# Side-chain changes in a nanobody against a streptococcal helix-turn-helix protein

The binder covered a surface of a Streptococcus helix-turn-helix domain-containing protein made of helices and two short loops, where hydrophobic side chains lay among many charged ones. All structures and binding outcomes described here were computed, not measured.

Target sequence: MCKHKIIDSIKKFDRKLAIIGDILRSKRLELSLEKRSREFFLEDRISKGLLEESSISIETLKNIENGKTMPTLSTLKVLSVALEVDFHELIDKIYEYI

Starting nanobody, numbered sequentially along the chain: QVQLVESGGGLVQAGDSLRLSCAASGRTSRIILMGWFRQAPGKERERVASIWKSVDETDYADSVKGRFTISRDNAKRTLYLQMNTLKPEDTAVYYCAALSVDSYDYWGQGTQVTVSS

The predicted pose of the binder on its target:
């Protein structure tokens, strides 16, 4: 594991990351699954064939949703299937923030 | 359209506790993320803690983890920062900030916290 301890010098919110994260979190919660946790989401999507095992870690999803990291294009593709949203529509929603 | 007003700052001694408040008014329904930032003399402003409106998920700077707790009261439209075990290096002006879905930052005027040794 890479320990990347960065001195927290963020002068303001990272708007682009925060908005992208909020959009993705909202889409996950809109599924209205039995439980709202990221762990349950990943387990549920895998069991329904909407996500391949080990394709995205809970930590990766958490960091994206909390505006800490920018999702890669491949991660967005994986998430679009898991979230049951059209990939191109998802890109359109986040386009101004990437 | 959103006003943020901090209060609760002051002069305290190392080891003391202090609770900051941030009263939000105006069109707060579009806020998705709130937080506390601080700026010490001669330093750049830094994030202290943040909280997401939808799920109350929090995040903290490493320097304050375990000592500070962010929380909010939706009924009062108020954000709090409980600061325990204060150290001289926590001396700064503390700012409340909010981000709306419209991608606008709102900032308070700041409240001074001074921790003497």
């Amino acid at each position: 594991m890479c320990k990347h301890k960065i001195i927290d010098s963020i002068k303001k919110f990272d708007r682009k990351l925060a908005i992208i994260g909020d959009i993705l979190r909202s889409k996950r919660l809109e599924l209205s699954l039995e439980k709202r946790s990221r762990e349950f989401f990943l387990e549920d999507r895998i069991s329904k064939g909407l996500l391949e095992e080990s394709s995205i870690s809970i930590e990766t999803l958490k960091n994206i949703e909390n505006g800490k990291t920018m999702p890669t294009l491949s991660t967005l593709k994986v998430l679009s299937v898991a979230l049951e949203v059209d990939f191109h529509e998802l890109i359109d929603k986040i386009y101004e923030y990437i | 359209q959103v006003q943020l007003v901090e209060s609760g700052g002051g002069l305290v001694q190392a080891g003391d506790s202090l609770r900051l408040s941030c009263a939000a008014s105006g069109r707060t329904s579009r806020i998705i993320l709130m937080g506390w930032f601080r700026q010490a003399p001669g330093k750049e402003r830094e994030r202290v803690a943040s909280i997401w409106k939808s799920v109350d998920e929090t995040d903290y700077a490493d320097s304050v983890k375990g000592r500070f707790t962010i929380s909010r009261d939706n009924a009062k439209r108020t954000l709090y920062l409980q600061m325990n075990t204060l150290k001289p290096e926590d001396t700064a002006v503390y700012y409340c900030a909010a981000l709306s879905v419209d991608s606008y930052d709102y900032w308070g005027q700041g409240t001074q916290v001074t921790v003497s040794s």

At the outset, target F13, in a loop, was surrounded by binder L33, F37, A97 and L99. The nanobody framework held the neighbouring target stretch from I10 to K12, CDR3 met target R15, and CDR2 reached across to target R25, R38, N66 and K68. Every change below was made in the binder and compared with the best design so far.

## L99Q

L99Q, in CDR3, was predicted to impair binding severely. Leucine had rested against target F13 and R15, whereas the glutamine candidate could not be placed reliably on the target. A polar amide was probably a poor partner for the phenyl ring.

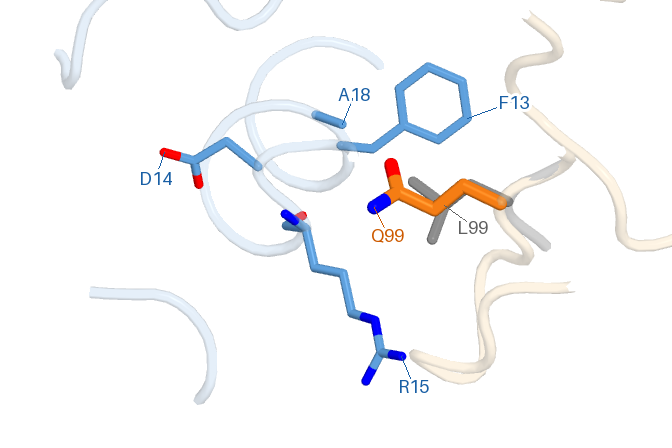
L99Q overlaid on the earlier pose near target F13, D14, R15 and A18, with the old side chain gray, the new one orange and target residues blue. Throughout, dashed lines are the polar contacts of just the one model drawn; the discussion ignores those that don't recur across predictions.

## S100A

An improvement in binding was predicted for S100A, also in CDR3. Serine had only grazed target I19, while alanine formed a hydrogen bond to target R15 through its backbone. Since a methyl group cannot make that bond itself, the gain may have come from a better-positioned loop. This candidate became the best design so far.

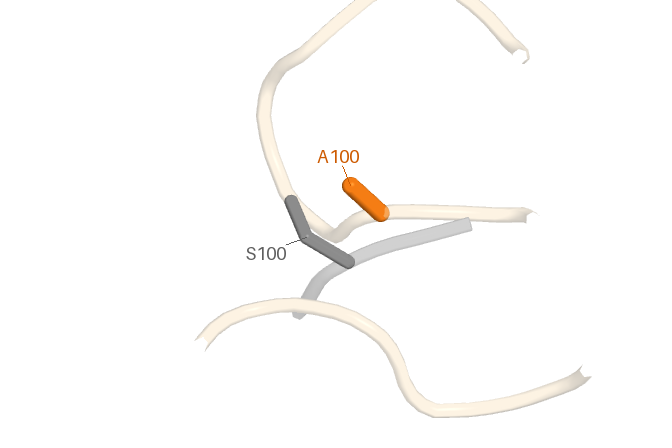
S100A in close-up, with no target residue near enough to be drawn.

## S103G

S103G was predicted to impair binding greatly. Glycine kept this CDR3 position's backbone hydrogen bond to target R15, but binder A100 lost its own, and binder I32 no longer packed against target D22. The flexibility of glycine may have unsettled the loop.

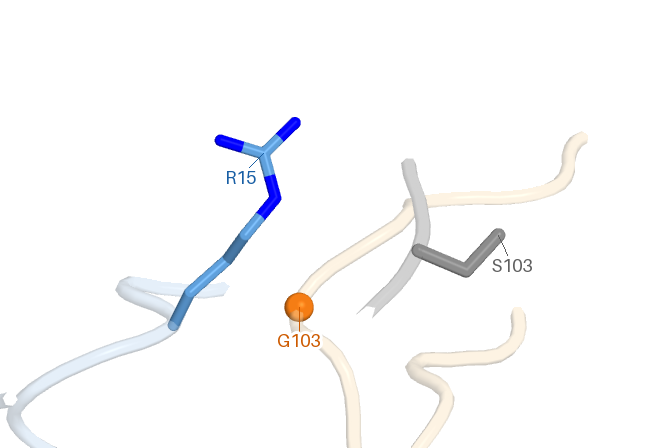
S103G beside target R15, with the old binder overlaid on the new pose.

## E57Q

In CDR2, E57Q brought a large predicted impairment of binding. The glutamate had formed salt bridges with target R25 and R38, and its replacement left no dependable pose. Glutamine has nearly the same shape but is neutral, which suggested that the charge mattered.

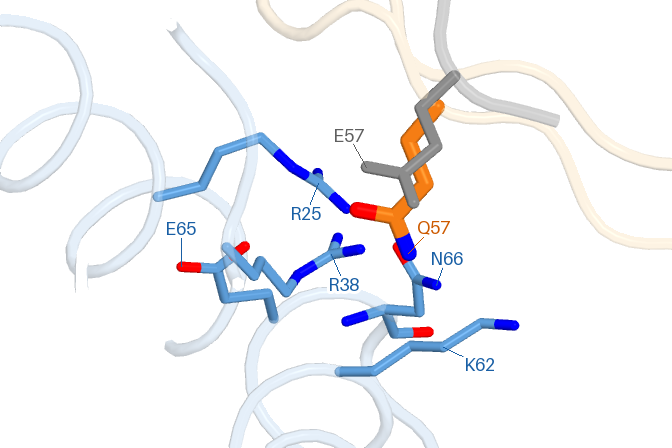
E57Q overlaid on the earlier pose among target R25, R38, K62, E65 and N66.

## S103L

Binding was predicted to be heavily impaired by S103L. The backbone hydrogen bond from serine to target R15 gave way to a marginal contact. Taken with the glycine result, this suggested that a small polar side chain supported the local loop shape better than either a bulky one or none.

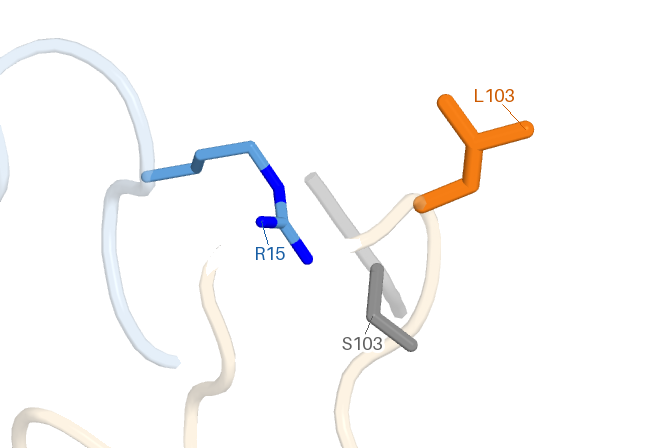
S103L next to target R15.

## D105Q

D105Q, in CDR3, was predicted to impair binding sharply. Aspartate had made a salt bridge with target R15; glutamine instead packed against target F13 and hydrogen-bonded to its backbone. Binder F37 gained contact with target I10, but binder I32, A97 and A100 lost their respective contacts with target I19, F13 and R15. The new interactions apparently could not make up for the charge pair and the surrounding fit.

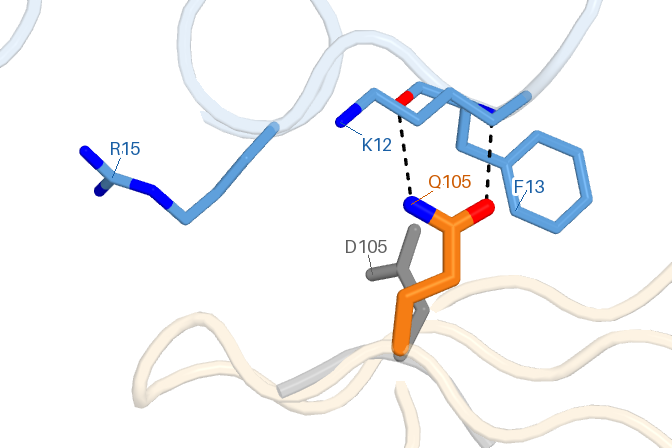
D105Q with target K12, F13 and R15.

## W52Y

Replacing the CDR2 tryptophan through W52Y was predicted to impair binding substantially. Tryptophan had lain against target A18, R25 and N66 and hydrogen-bonded to N66. Tyrosine still packed against the latter two and bonded to the N66 backbone, but lost A18, while binder F37 picked up target I10. The smaller ring probably could not span the site as the indole had.

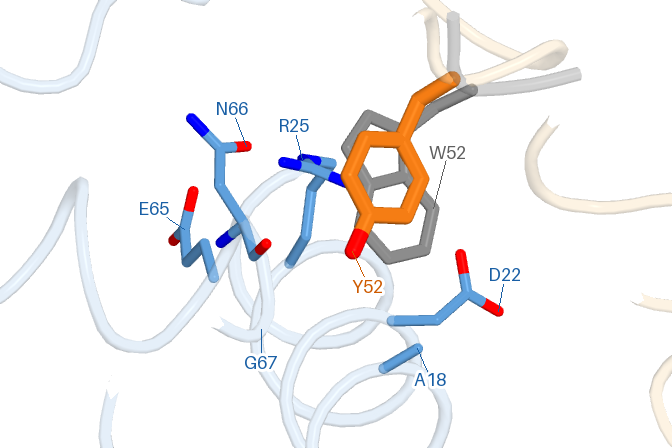
W52Y among target A18, D22, R25, E65, N66 and G67.

## D59Y

For D59Y, in CDR2, the prediction was a severe impairment of binding. Aspartate had paired with K68 in a target loop, and with tyrosine no reliable complex emerged. Either the lost charge or the added bulk could have been responsible.

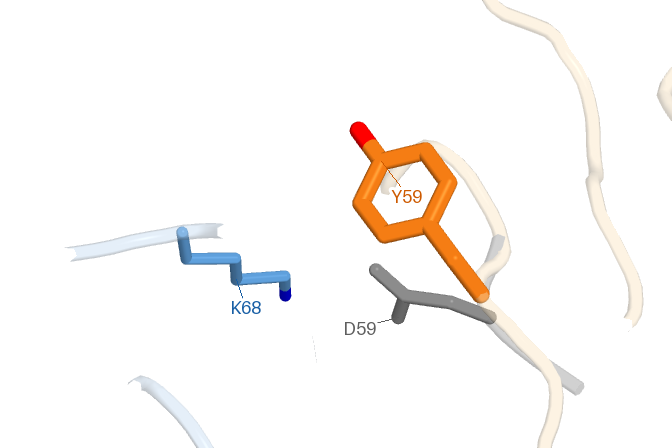
D59Y overlaid on the earlier pose beside target K68.

## D59G

D59G was predicted to impair binding greatly as well. It removed the same salt bridge to target K68 and again left the pose uncertain. Because glycine adds no bulk, the missing carboxylate was the simplest explanation for both results.

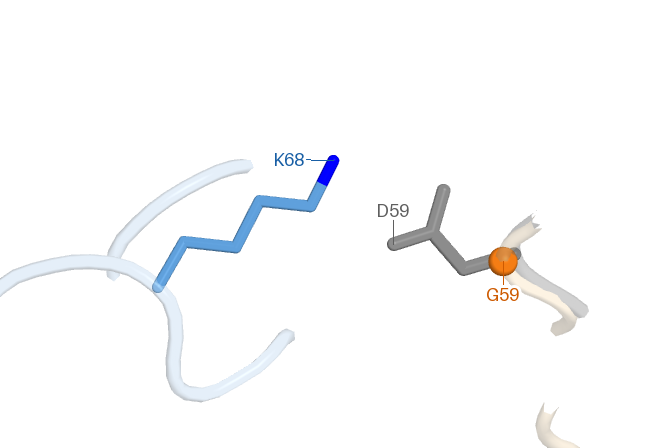
D59G and target K68, with the candidate overlaid on the earlier pose.

## E57I

E57I led to a major predicted impairment of binding. Isoleucine could not replace the salt bridges to target R25 and R38, and no trustworthy pose was obtained. Polar and hydrophobic neutral residues had now both fared badly here, consistent with the arginines needing an acidic partner.

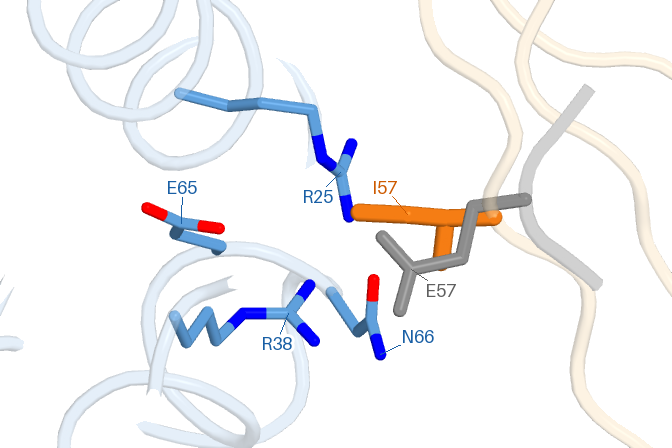
E57I overlaid on the earlier pose near target R25, R38, E65 and N66.

## S54T

S54T, in CDR2, was predicted to improve binding. Serine had just brushed target D22, and threonine made no consistent contact with the target, although the distant binder D105 gained packing against target R15. The local contacts did not explain the result. The candidate, carrying S100A+S54T, became the best design so far.

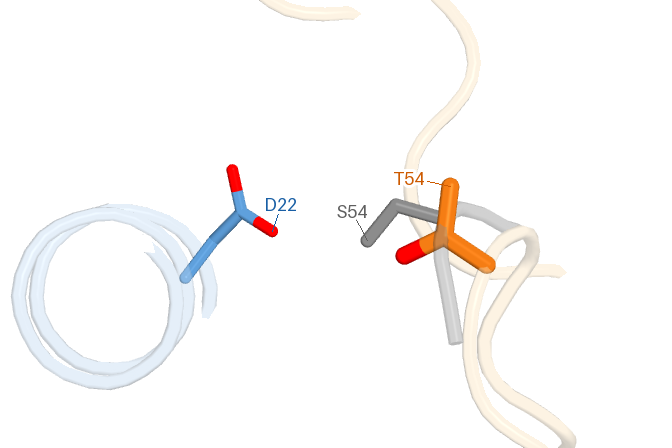
S54T near target D22.

## L33V

In CDR1, L33V was predicted to impair binding strongly. Valine still touched target F13, as leucine had, but the surroundings shifted. Binder A97 lost target F13, binder W52 lost its hydrogen bond to target N66, and binder V55 moved from target R25 to L29. Binder I32 gained target A18, while binder R47 came close to the like-charged target K68. The shorter side chain may have seated the nanobody differently around F13.

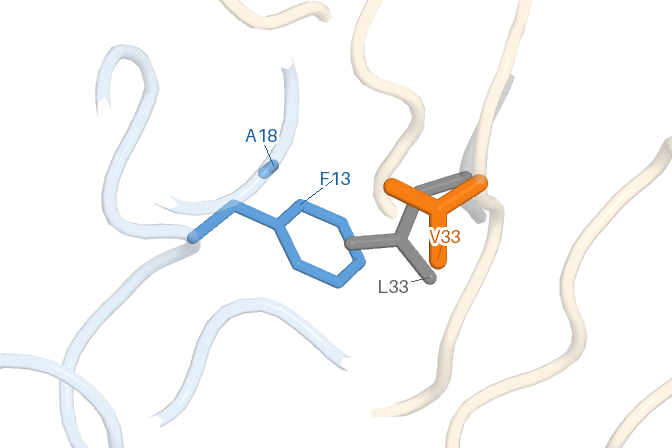
L33V with target F13 and A18.

## A100K

A large impairment of binding was predicted for A100K. Lysine preserved the backbone hydrogen bond that alanine had made to target R15, but binder D105 stopped packing against that arginine. A long, positive side chain was plausibly unwelcome near R15, where compact alanine had outperformed even serine.

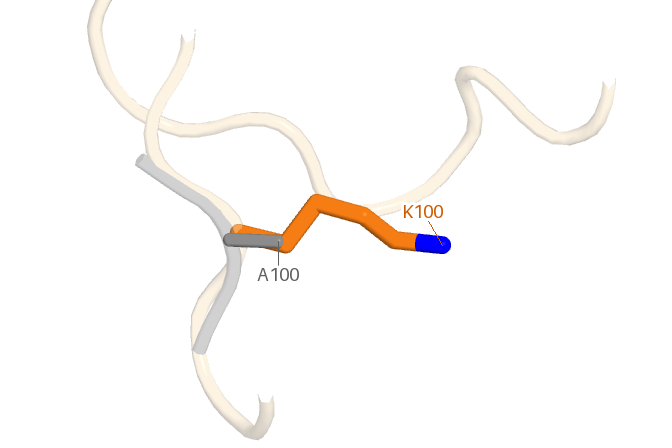
A close-up of A100K, where no target residue lies close enough to appear.

## L99I

L99I was predicted to impair binding, though less drastically than L99Q had. Leucine by now contacted target F13, R15 and I19, and isoleucine lost I19. Binder A100 and S103 lost their backbone hydrogen bonds to target R15, and binder D105 its packing there. In exchange, binder D102 made a backbone hydrogen bond to R15, and binder I32 and S50 gained target A18 and F13, respectively. Hydrophobicity seemed to preserve the pose, while branching nearer the backbone may have rearranged CDR3.

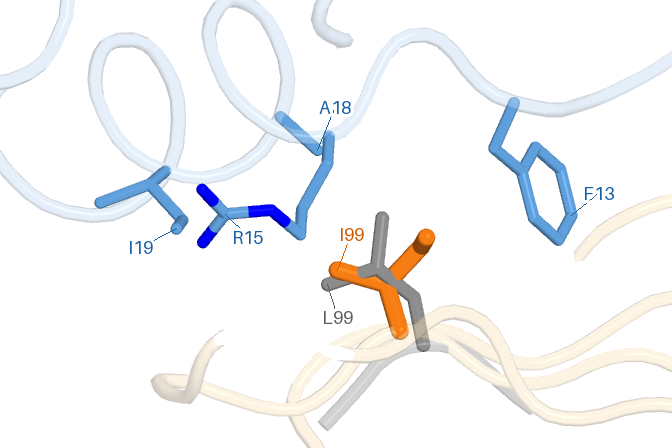
L99I among target F13, R15, A18 and I19.

## W52D

With W52D, binding was predicted to be profoundly impaired. Tryptophan had covered target A18, R25 and N66, but the aspartate candidate had no dependable pose. A possible charge pair with R25 was apparently no substitute for a broad ring, in keeping with the tyrosine result.

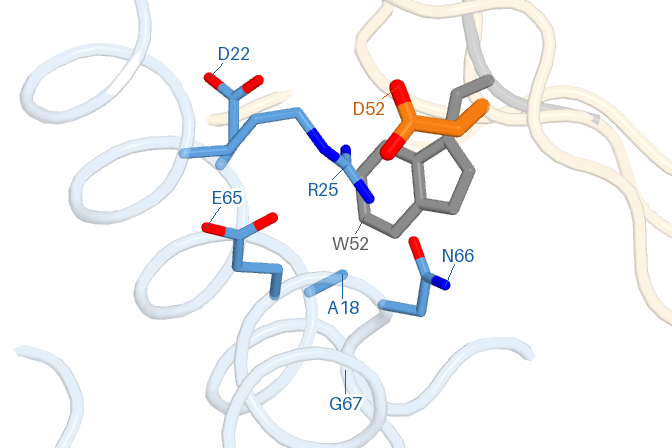
W52D overlaid on the earlier pose among target A18, D22, R25, E65, N66 and G67.

## G35S

G35S, in CDR1, was predicted to impair binding drastically. Glycine had made only glancing contact with target F13, yet serine left the complex without a reliable arrangement. The absence of a side chain may have provided room for the phenyl ring.

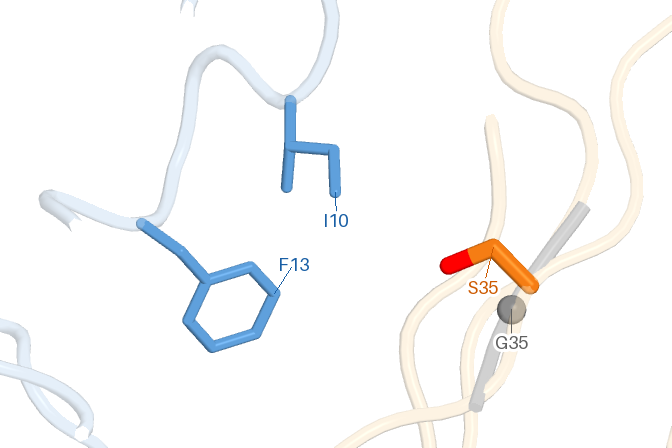
G35S beside target I10 and F13.

## A97P

At the base of CDR3, A97P produced a large predicted impairment of binding. Proline packed against target F13 as alanine had, but binder D105 lost its packing on target R15, and binder R47 approached the positively charged target K68. Proline is rigid and lacks a backbone amide hydrogen, so it may have distorted the strand leading into the loop.

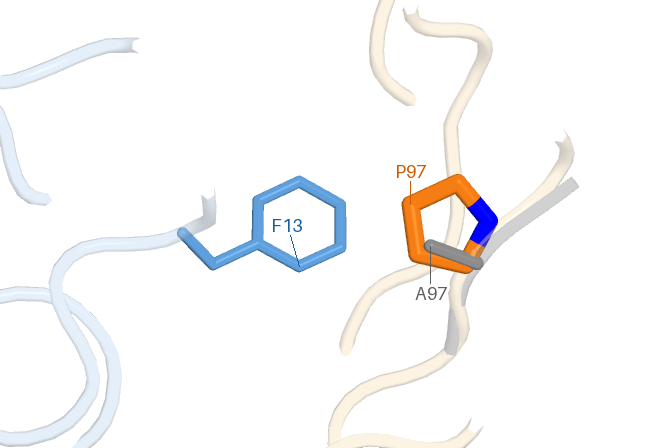
A97P next to target F13.

## L99G

L99G was predicted to impair binding severely. It removed the side chain that had contacted target F13, R15 and I19, and the candidate could not be positioned with confidence. An unfilled hydrophobic space and a looser loop were both plausible causes.

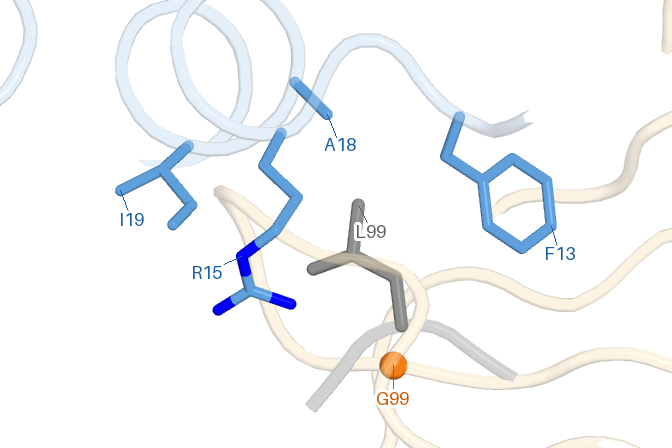
L99G overlaid on the earlier pose near target F13, R15, A18 and I19.

## L99S

Binding was also predicted to be greatly impaired by L99S. Small, polar serine gave no reliable pose in place of leucine's packing against target F13, R15 and I19. Of the replacements at this position, only isoleucine had kept a defined complex, pointing to a need for hydrophobic bulk.

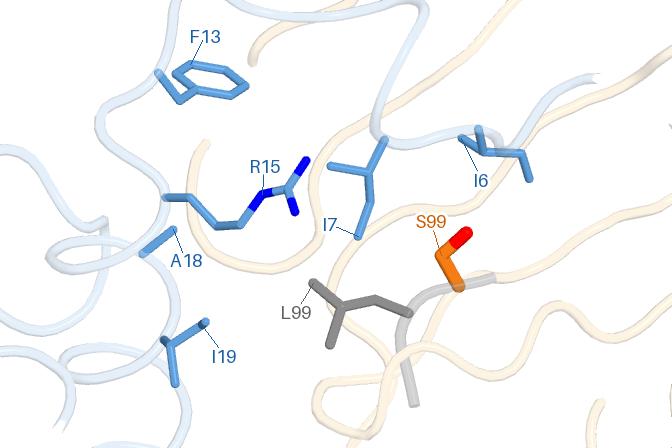
L99S with target I6, I7, F13, R15, A18 and I19.

## The resulting design and the preferences of the target

The best design overall carried S100A+S54T. It was predicted to improve binding greatly over the starting nanobody, and its interface was modelled with confidence.

Final sequence: QVQLVESGGGLVQAGDSLRLSCAASGRTSRIILMGWFRQAPGKERERVASIWKTVDETDYADSVKGRFTISRDNAKRTLYLQMNTLKPEDTAVYYCAALAVDSYDYWGQGTQVTVSS

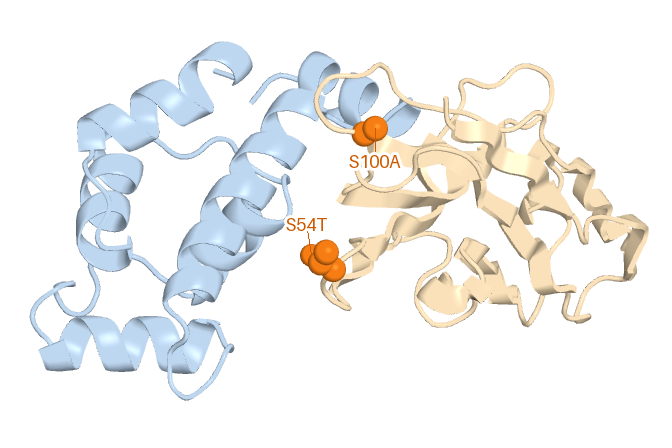
The whole final complex, with the target pale blue, the binder pale orange and the side chains that differ from the start as orange spheres.

The predictions favored a closely fitted hydrophobic pocket for target F13, with leucine at binder positions 33 and 99, alanine at 97 and glycine at 35. Around target R15, they favored binder A100 and S103 making backbone hydrogen bonds and an acidic D105 supplying a salt bridge. In CDR2, they preferred tryptophan at 52 across target A18, R25 and N66, glutamate at 57 facing target R38, and aspartate at 59 facing target K68. Threonine was preferred to serine at binder position 54, for reasons that remained unclear. Binder framework residues F37, E44, R45, R47 and W107 held the target stretch from I10 to F13 in the final model, but were never varied.

The predictions argued against neutralizing binder E57, D59 or D105, shrinking W52, placing large side chains at 100 or 103, or putting glycine at 103 or proline at 97. Above all, they favored leaving the pocket around target F13 intact, since even conservative changes there were predicted to impair binding.